Side-chain chemistry at an antibody interface with TsaE

A protein surface that mixes carboxylates, basic groups, nonpolar side chains and exposed loop backbone poses a problem of matching: a binder must cover the nonpolar parts while compensating any polar group that it removes from water. Here the surface belongs to the tRNA threonylcarbamoyladenosine biosynthesis protein TsaE of the Bacteroidota/Chlorobiota group, and the binder is an antibody Fv. All structures and binding outcomes described here are computed predictions, not measurements.

The target sequence is MKIKIDSLDNIHAAAKQFVDNMGTSKVFAFYGKMGAGKTTFIKAICEVFGVDDVITSPTFAIVNEYTAASGTPIYHFDFYRIKKIEEVYDMGYEDYFYSNNLCFLEWPELIENLLPGDAVRVTIREEEDGTRTVETV

The starting design is VH: EVQLVQSGAEVKKPGSSVKVSCKASGYSFRRSVISWVRQAPGQGLEWMGVITIISGYTNYAQKFQGRVTITADESTSTAYMELSSLRSEDTAVYYCARRIRIRGRFIDYWGQGTLVTVSS VL: NFMLTQPHSVSESPGKTVTISCTRSSGSISSKQVQWYQQRPGSAPTTVIYEGTKRPSGVPDRFSGSIDSSSNSASLTISGLKTEDEADYYCQSYEDNLMPAVFGGGTKLTVL

The predicted pose of the binder on its target:
Amino acid sequence: MKIKIDSLDNIHAAAKQFVDNMGTSKVFAFYGKMGAGKTTFIKAICEVFGVDDVITSPTFAIVNEYTAASGTPIYHFDFYRIKKIEEVYDMGYEDYFYSNNLCFLEWPELIENLLPGDAVRVTIREEEDGTRTVETV
Amino acid sequence: EVQLVQSGAEVKKPGSSVKVSCKASGYSFRRSVISWVRQAPGQGLEWMGVITIISGYTNYAQKFQGRVTITADESTSTAYMELSSLRSEDTAVYYCARRIRIRGRFIDYWGQGTLVTVSS
Amino acid sequence: NFMLTQPHSVSESPGKTVTISCTRSSGSISSKQVQWYQQRPGSAPTTVIYEGTKRPSGVPDRFSGSIDSSSNSASLTISGLKTEDEADYYCQSYEDNLMPAVFGGGTKLTVL
Repeated sequence: MKIKIDSLDNIHAAAKQFVDNMGTSKVFAFYGKMGAGKTTFIKAICEVFGVDDVITSPTFAIVNEYTAASGTPIYHFDFYRIKKIEEVYDMGYEDYFYSNNLCFLEWPELIENLLPGDAVRVTIREEEDGTRTVETV
Repeated sequence: EVQLVQSGAEVKKPGSSVKVSCKASGYSFRRSVISWVRQAPGQGLEWMGVITIISGYTNYAQKFQGRVTITADESTSTAYMELSSLRSEDTAVYYCARRIRIRGRFIDYWGQGTLVTVSS
Repeated sequence: NFMLTQPHSVSESPGKTVTISCTRSSGSISSKQVQWYQQRPGSAPTTVIYEGTKRPSGVPDRFSGSIDSSSNSASLTISGLKTEDEADYYCQSYEDNLMPAVFGGGTKLTVL
């Protein structure tokens, strides 16, 4: 899947396209440079699901839980400040990754080996013209 | 106070289209999730589709895919459901239902219903 | 895809208690996703229970909801039945993905 984000004005259109192509996958690992738009895009995806929570990157808390309009939890992770993988074990990550609920992960580099086999890797990059490209691997 | 006011009853010929409106008040329209549900005479509730206002995302029941279009106008706080290629089996009361978050919890509020009669 | 199964009808005398069941055919029932609607003849549905057990403002406390995970079901209980409670009652939940609502077939409550 490859999705172009021309501007913030069409970010929900890009999020709708992403959601329509998610299939049955639940864990999505987002890769990209700081400022590439990971949190902004995750917010747009959550808004497609009718999330009414304040959506910010959980850099200190590691995980935020949101409620979709259906009542289903959505989990949003930020592993940026993790120094050792033991911190991830200590938070009980398995309770989230194997919950059959959506998980959106920022900065997953340290925890690559903990990703479920069916996890989807997503890259966001800024192009030369300032647009963003969202691509699944 | 949360209110949903729907447009009035309509009589339509087979093959035509109908567009039912649902004007919402008493809560931020942008934060609403609006579903359309119909009820044929003597029958149960049948889900047709949904729109998430903030994103414009729509999802339709497969039975209506290709015939139904759900839209919203934030400037008038109004959602619309358009059903095309009408046939007699589409005779029903059409409801909008607004799902909103109050004190951290999602609650549904229903419009009064719009009778659409399809006859030749 | 799953079904919500309700009895077609129930009846009981004024002042008594009735319970209406709603059984989910597959996947675990979750209270956060269960609503109950009352529809009186000729009227629009109104919410009497949300999140499986909670009452909206203005709904009498004689209406209560519960979840039984062992039978994978929700229940609506109406105590102190009044003739005005005579209506159709629908349970509703959601599919796991986005927002397709699933309705039970409805239960006609007759107050004799």

Numbering is sequential along each chain and follows no antibody scheme. Each mutant is built on, and compared with, the best design so far, called the template.

The double swap of heavy-chain I54L and R101K is predicted to be favorable for binding. Leucine rests against target E47 as isoleucine does, and lysine, like arginine, lies against target D52 and forms a salt bridge with D53. These unchanged contacts do not explain the gain or assign it to either swap. Both enter the template.

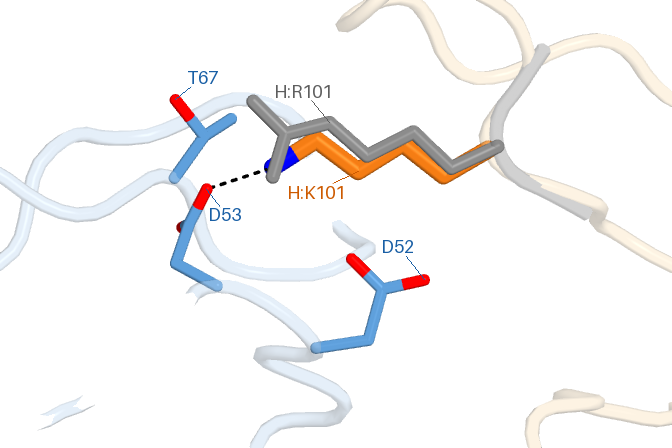
Heavy-chain R101K is shown with the old side chain in gray, the new one in orange, and target D52, D53 and T67 in blue. These views use one predicted model apiece and draw its polar contacts as dashes; some don't hold up in repeat predictions, and the text doesn't count them.

Introducing the reversal, heavy-chain K101R, lowers the predicted affinity. Arginine keeps the salt bridge to target D53 but no longer lies against D52, and light-chain K32 and Q33 lose touch with target G71. Since the charge is the same, lysine's smaller end group may fit better in this background. The template keeps lysine.

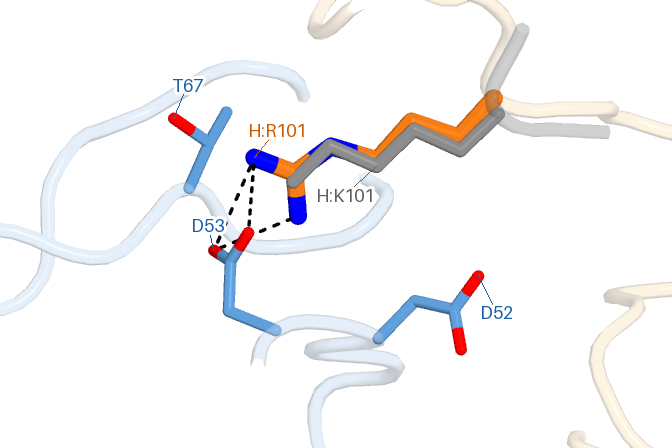
Heavy-chain K101R is shown beside target D52, D53 and T67.

Swap in heavy-chain V33Y and G56S, and the Fv is expected to end up a far weaker binder. In the template, the valine touches target A69 and the glycine backbone hydrogen-bonds to target K16, but the mutant cannot be placed reliably. Either larger residue could crowd the interface, and neither is retained.

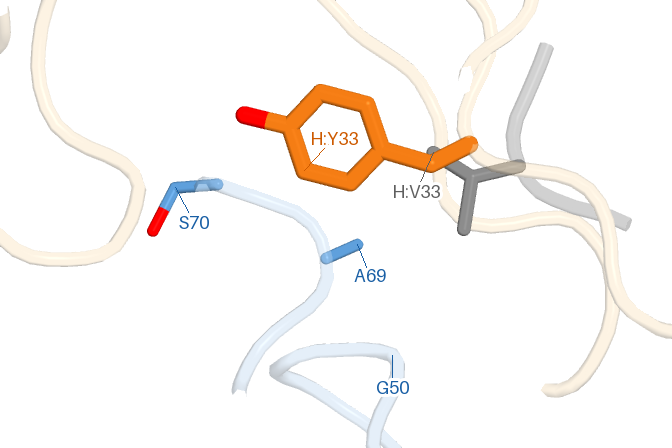
Heavy-chain V33Y is shown with target G50, A69 and S70.

The light-chain N97M and M99T mutant loses much of its predicted affinity. Both original CDR-L3 residues lie against target F49, and the methionine also reaches target A69. No dependable complex emerges, so lost cover over the aromatic ring is only a possible cause. The pair is dropped.

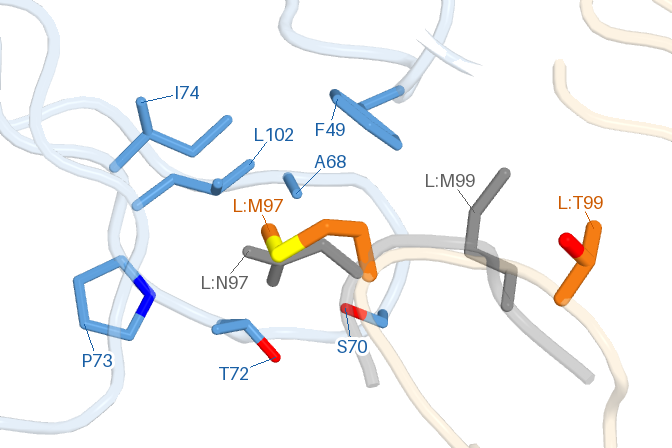
Light-chain N97M and M99T are shown near target F49, S70, T72 and L102.

When light-chain L98W is introduced, the modelled complex is far weaker. The leucine only grazes target V19 and F49, and the mutant has no well-defined binding geometry. A large, rigid indole may be hard to accommodate here, and the template is unchanged.

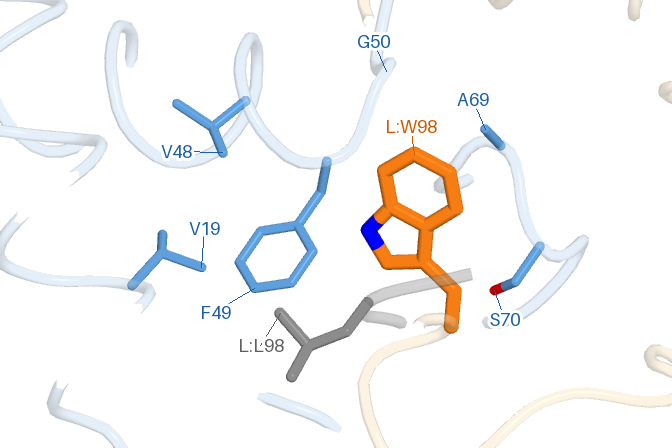
Light-chain L98W is shown among target V19, V48, F49, A69 and S70.

Following heavy-chain K101R and light-chain M99V, the Fv is predicted to bind far less tightly. The template's lysine engages target D52 and D53, and its methionine spans target F49 and A69, whereas the mutant's contacts are uncertain. Arginine alone costs less, which suggests that shortening the methionine to a branched valine adds to the damage. Neither swap is kept.

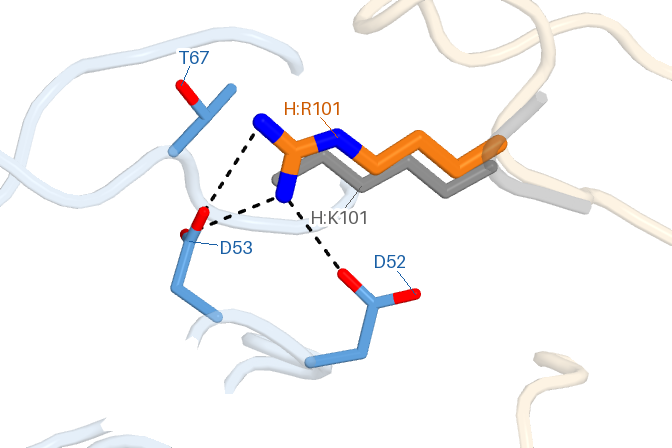
The heavy-chain K101R swap of this pair is shown with target D52, D53 and T67.

Light-chain Q33Y is computed to be strongly unfavorable for binding. Glutamine touches target G71 and T72, while tyrosine meets only G71. Light-chain K32 also leaves target G71, and heavy-chain Y57 loses its hydrogen bond to target D20. Losses in both chains suggest that the ring shifts the whole Fv, and glutamine stays.

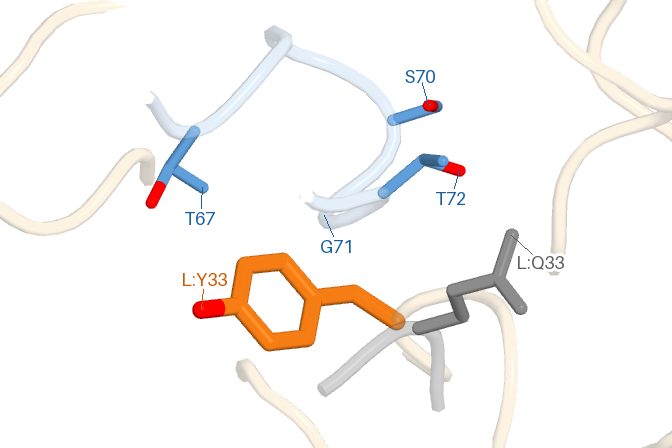
Light-chain Q33Y is shown beside target T67, S70, G71 and T72.

Introducing heavy-chain S55F and K101H sharply lowers the expected affinity. The serine sits against target H12 and V48, and the lysine pairs with target D53. Phenylalanine may be too bulky, and a mostly neutral histidine would be a poorer partner for a carboxylate, but without a trustworthy mutant structure both ideas remain inferences. The template stands.

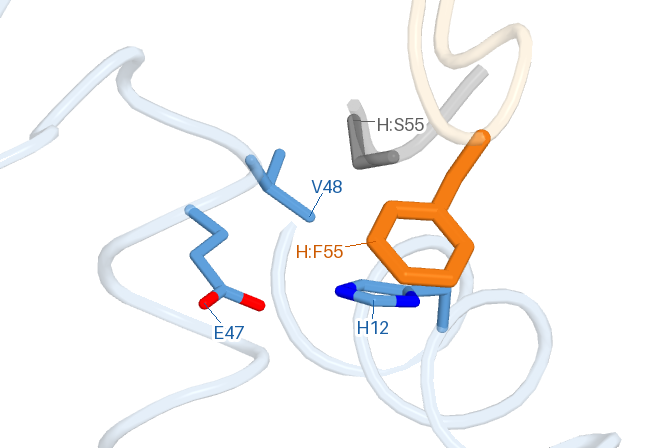
Heavy-chain S55F, laid onto the template's pose, is shown with target H12, E47 and V48.

Swap in heavy-chain V33K, and the prediction is a much weaker binder. Valine offers target A69 a compact nonpolar contact, while the lysine mutant finds no convincing placement. Together with the earlier tyrosine-containing mutant, this suggests little tolerance for longer or more polar side chains here. Valine is retained.

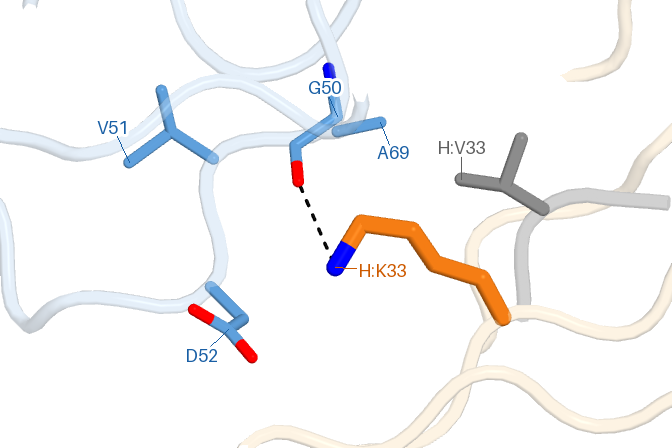
Heavy-chain V33K is shown with target G50, V51, D52 and A69.

The heavy-chain L54M and light-chain L98F mutant loses predicted affinity. Methionine preserves the contact with target E47. Phenylalanine trades leucine's slight contact with target V19 and F49 for packing against A69 and S70, while light-chain K32 and Q33 come away from target G71. The ring may disturb how the light chain sits on this loop, although its effect is not isolated. Both swaps are set aside.

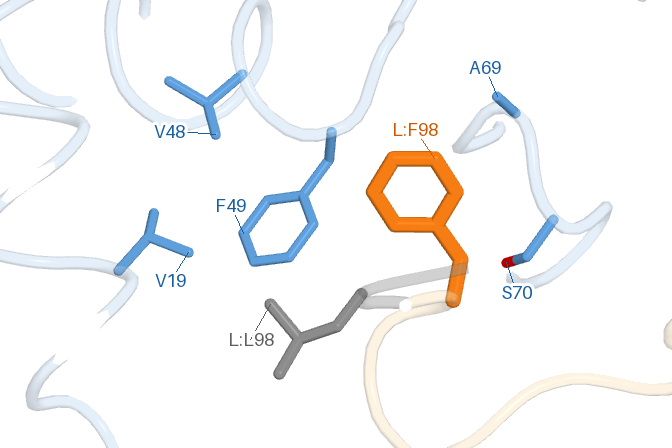
Light-chain L98F is shown among target V19, V48, F49, A69 and S70.

When light-chain L98R is introduced, the modelled complex is far tighter. Arginine settles against target V19, which leucine only brushes, and light-chain N97 gains a hydrogen bond to target S70. The gain comes even though heavy-chain V33 leaves target A69, and heavy-chain G56 and Y57 lose their hydrogen bonds to target K16 and D20, respectively. A long, flexible side chain with a polar tip plausibly suits this helix end better than leucine or an aromatic ring does. The swap joins the template.

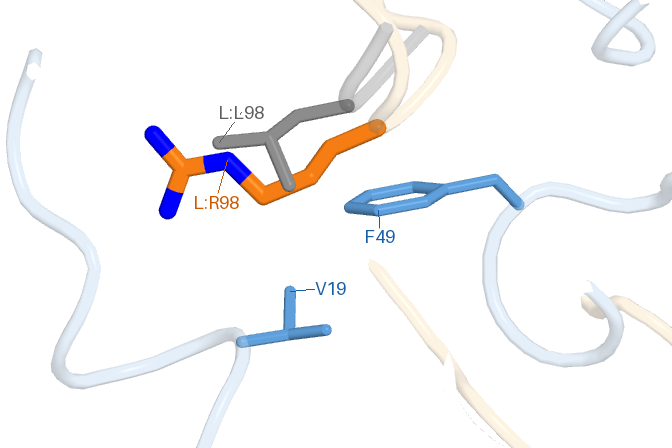
Light-chain L98R is shown beside target V19 and F49.

Following heavy-chain L54I and light-chain N97Y, the Fv is expected to bind more tightly. Isoleucine touches target H12 as well as E47. Tyrosine gives up asparagine's hydrogen bonds to target S70 and T72, but extends its packing from F49 to K26 and L102. Nearby, light-chain M99 regains target F49, and light-chain R98 no longer packs against target V19. Broader nonpolar contact may outweigh the lost bonds, though neither swap can be credited alone. Both are carried forward.

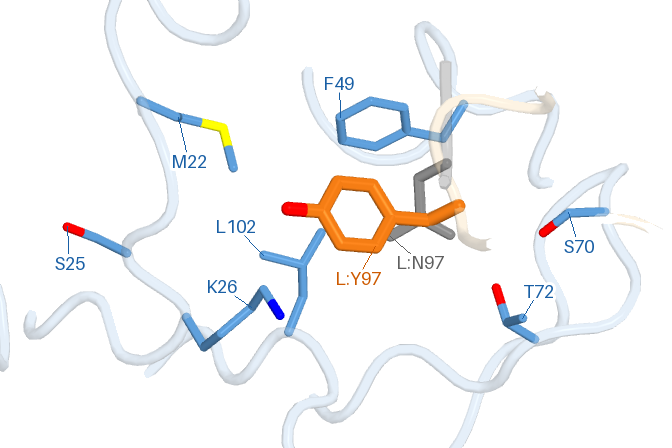
Light-chain N97Y is shown near target K26, F49, S70, T72 and L102.

Heavy-chain I54Y is predicted to be highly unfavorable for binding. Tyrosine touches target H12 and E47 just as isoleucine does, so the contacts leave the loss unexplained. The position may favor a compact aliphatic shape, and isoleucine remains.

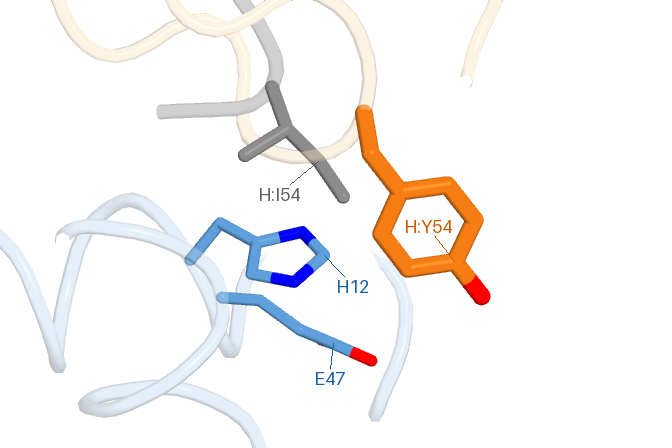
Heavy-chain I54Y is shown with target H12 and E47.

Introducing heavy-chain S55A and K101R keeps the predicted affinity about the same. Alanine adds target H12 to serine's contact with V48, and arginine preserves lysine's contacts with target D52 and D53. Either arginine is tolerated in this background or alanine offsets its cost. With no clear gain, the template is unchanged.

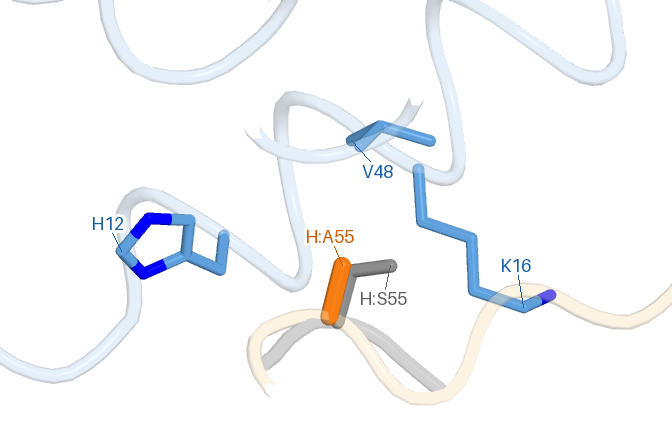
Heavy-chain S55A is shown with target H12, K16 and V48.

Swap in heavy-chain I54D and light-chain Y97E, and the Fv ends up a weaker binder in the prediction. Aspartate replaces packing against target H12 and E47 with a negative charge close to E47. Glutamate still touches target F49 and L102 and now forms a salt bridge with K26, while heavy-chain V33 recovers target A69. Repulsion may outweigh the new ion pair, or the loss of the aromatic ring may itself be costly. Neither swap is adopted.

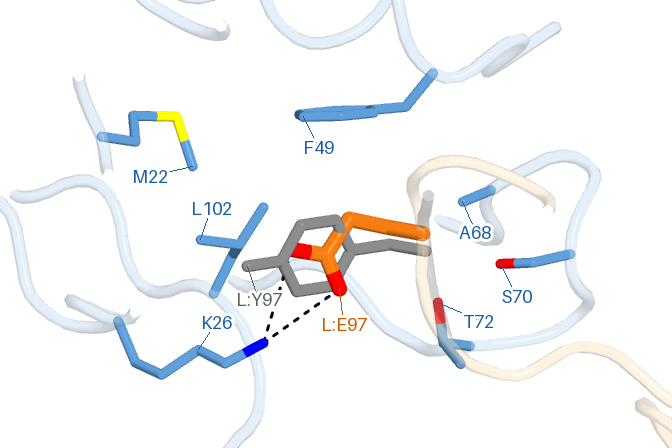
Light-chain Y97E is shown near target M22, K26, F49 and L102.

The best design overall carries heavy-chain R101K and light-chain N97Y and L98R, with heavy-chain position 54 back at isoleucine. It is predicted to bind far better than the start, and its interface is modelled with confidence.

Its sequence is VH: EVQLVQSGAEVKKPGSSVKVSCKASGYSFRRSVISWVRQAPGQGLEWMGVITIISGYTNYAQKFQGRVTITADESTSTAYMELSSLRSEDTAVYYCARRIKIRGRFIDYWGQGTLVTVSS VL: NFMLTQPHSVSESPGKTVTISCTRSSGSISSKQVQWYQQRPGSAPTTVIYEGTKRPSGVPDRFSGSIDSSSNSASLTISGLKTEDEADYYCQSYEDYRMPAVFGGGTKLTVL

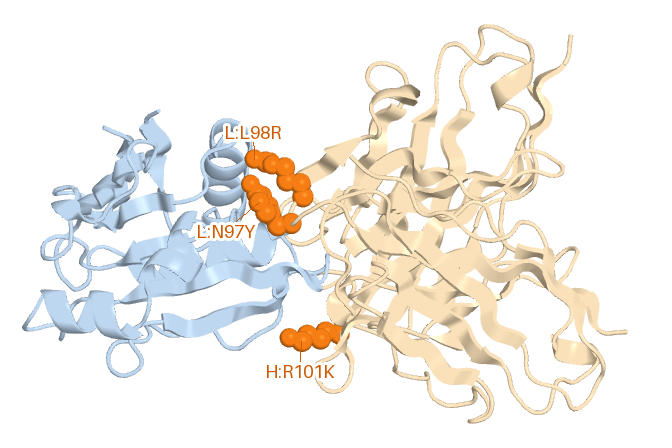
The whole final complex is shown with the target in pale blue, the binder in pale orange, and the side chains that differ from the start as orange spheres.

On the heavy chain, the predictions favor positive charge opposite target D52 and D53, supplied by R31 and K101, with lysine the safer choice at position 101. They also favor a branched aliphatic residue at heavy-chain 54 and a small one at 55, flanked by T52 and Y57 against target V48. The target loop from T67 to T72 is held by heavy-chain R99 and F106 and light-chain K32, Q33, Y94 and D96, although only Q33 among these is tested by a swap.

In light-chain CDR-L3, the favored arrangement is tyrosine at 97 across target K26, F49 and L102, methionine at 99 against target F49, and above all arginine at 98, which in the final complex hydrogen-bonds to the backbone of target V19 and G23. The predictions argue against aromatic rings at heavy-chain 54 and light-chain 33 and 98, and against lysine at heavy-chain 33. On the weaker evidence of paired swaps, they also discourage bulk at heavy-chain 33 and 55, short branched residues at light-chain 99, and an acidic side chain facing target E47.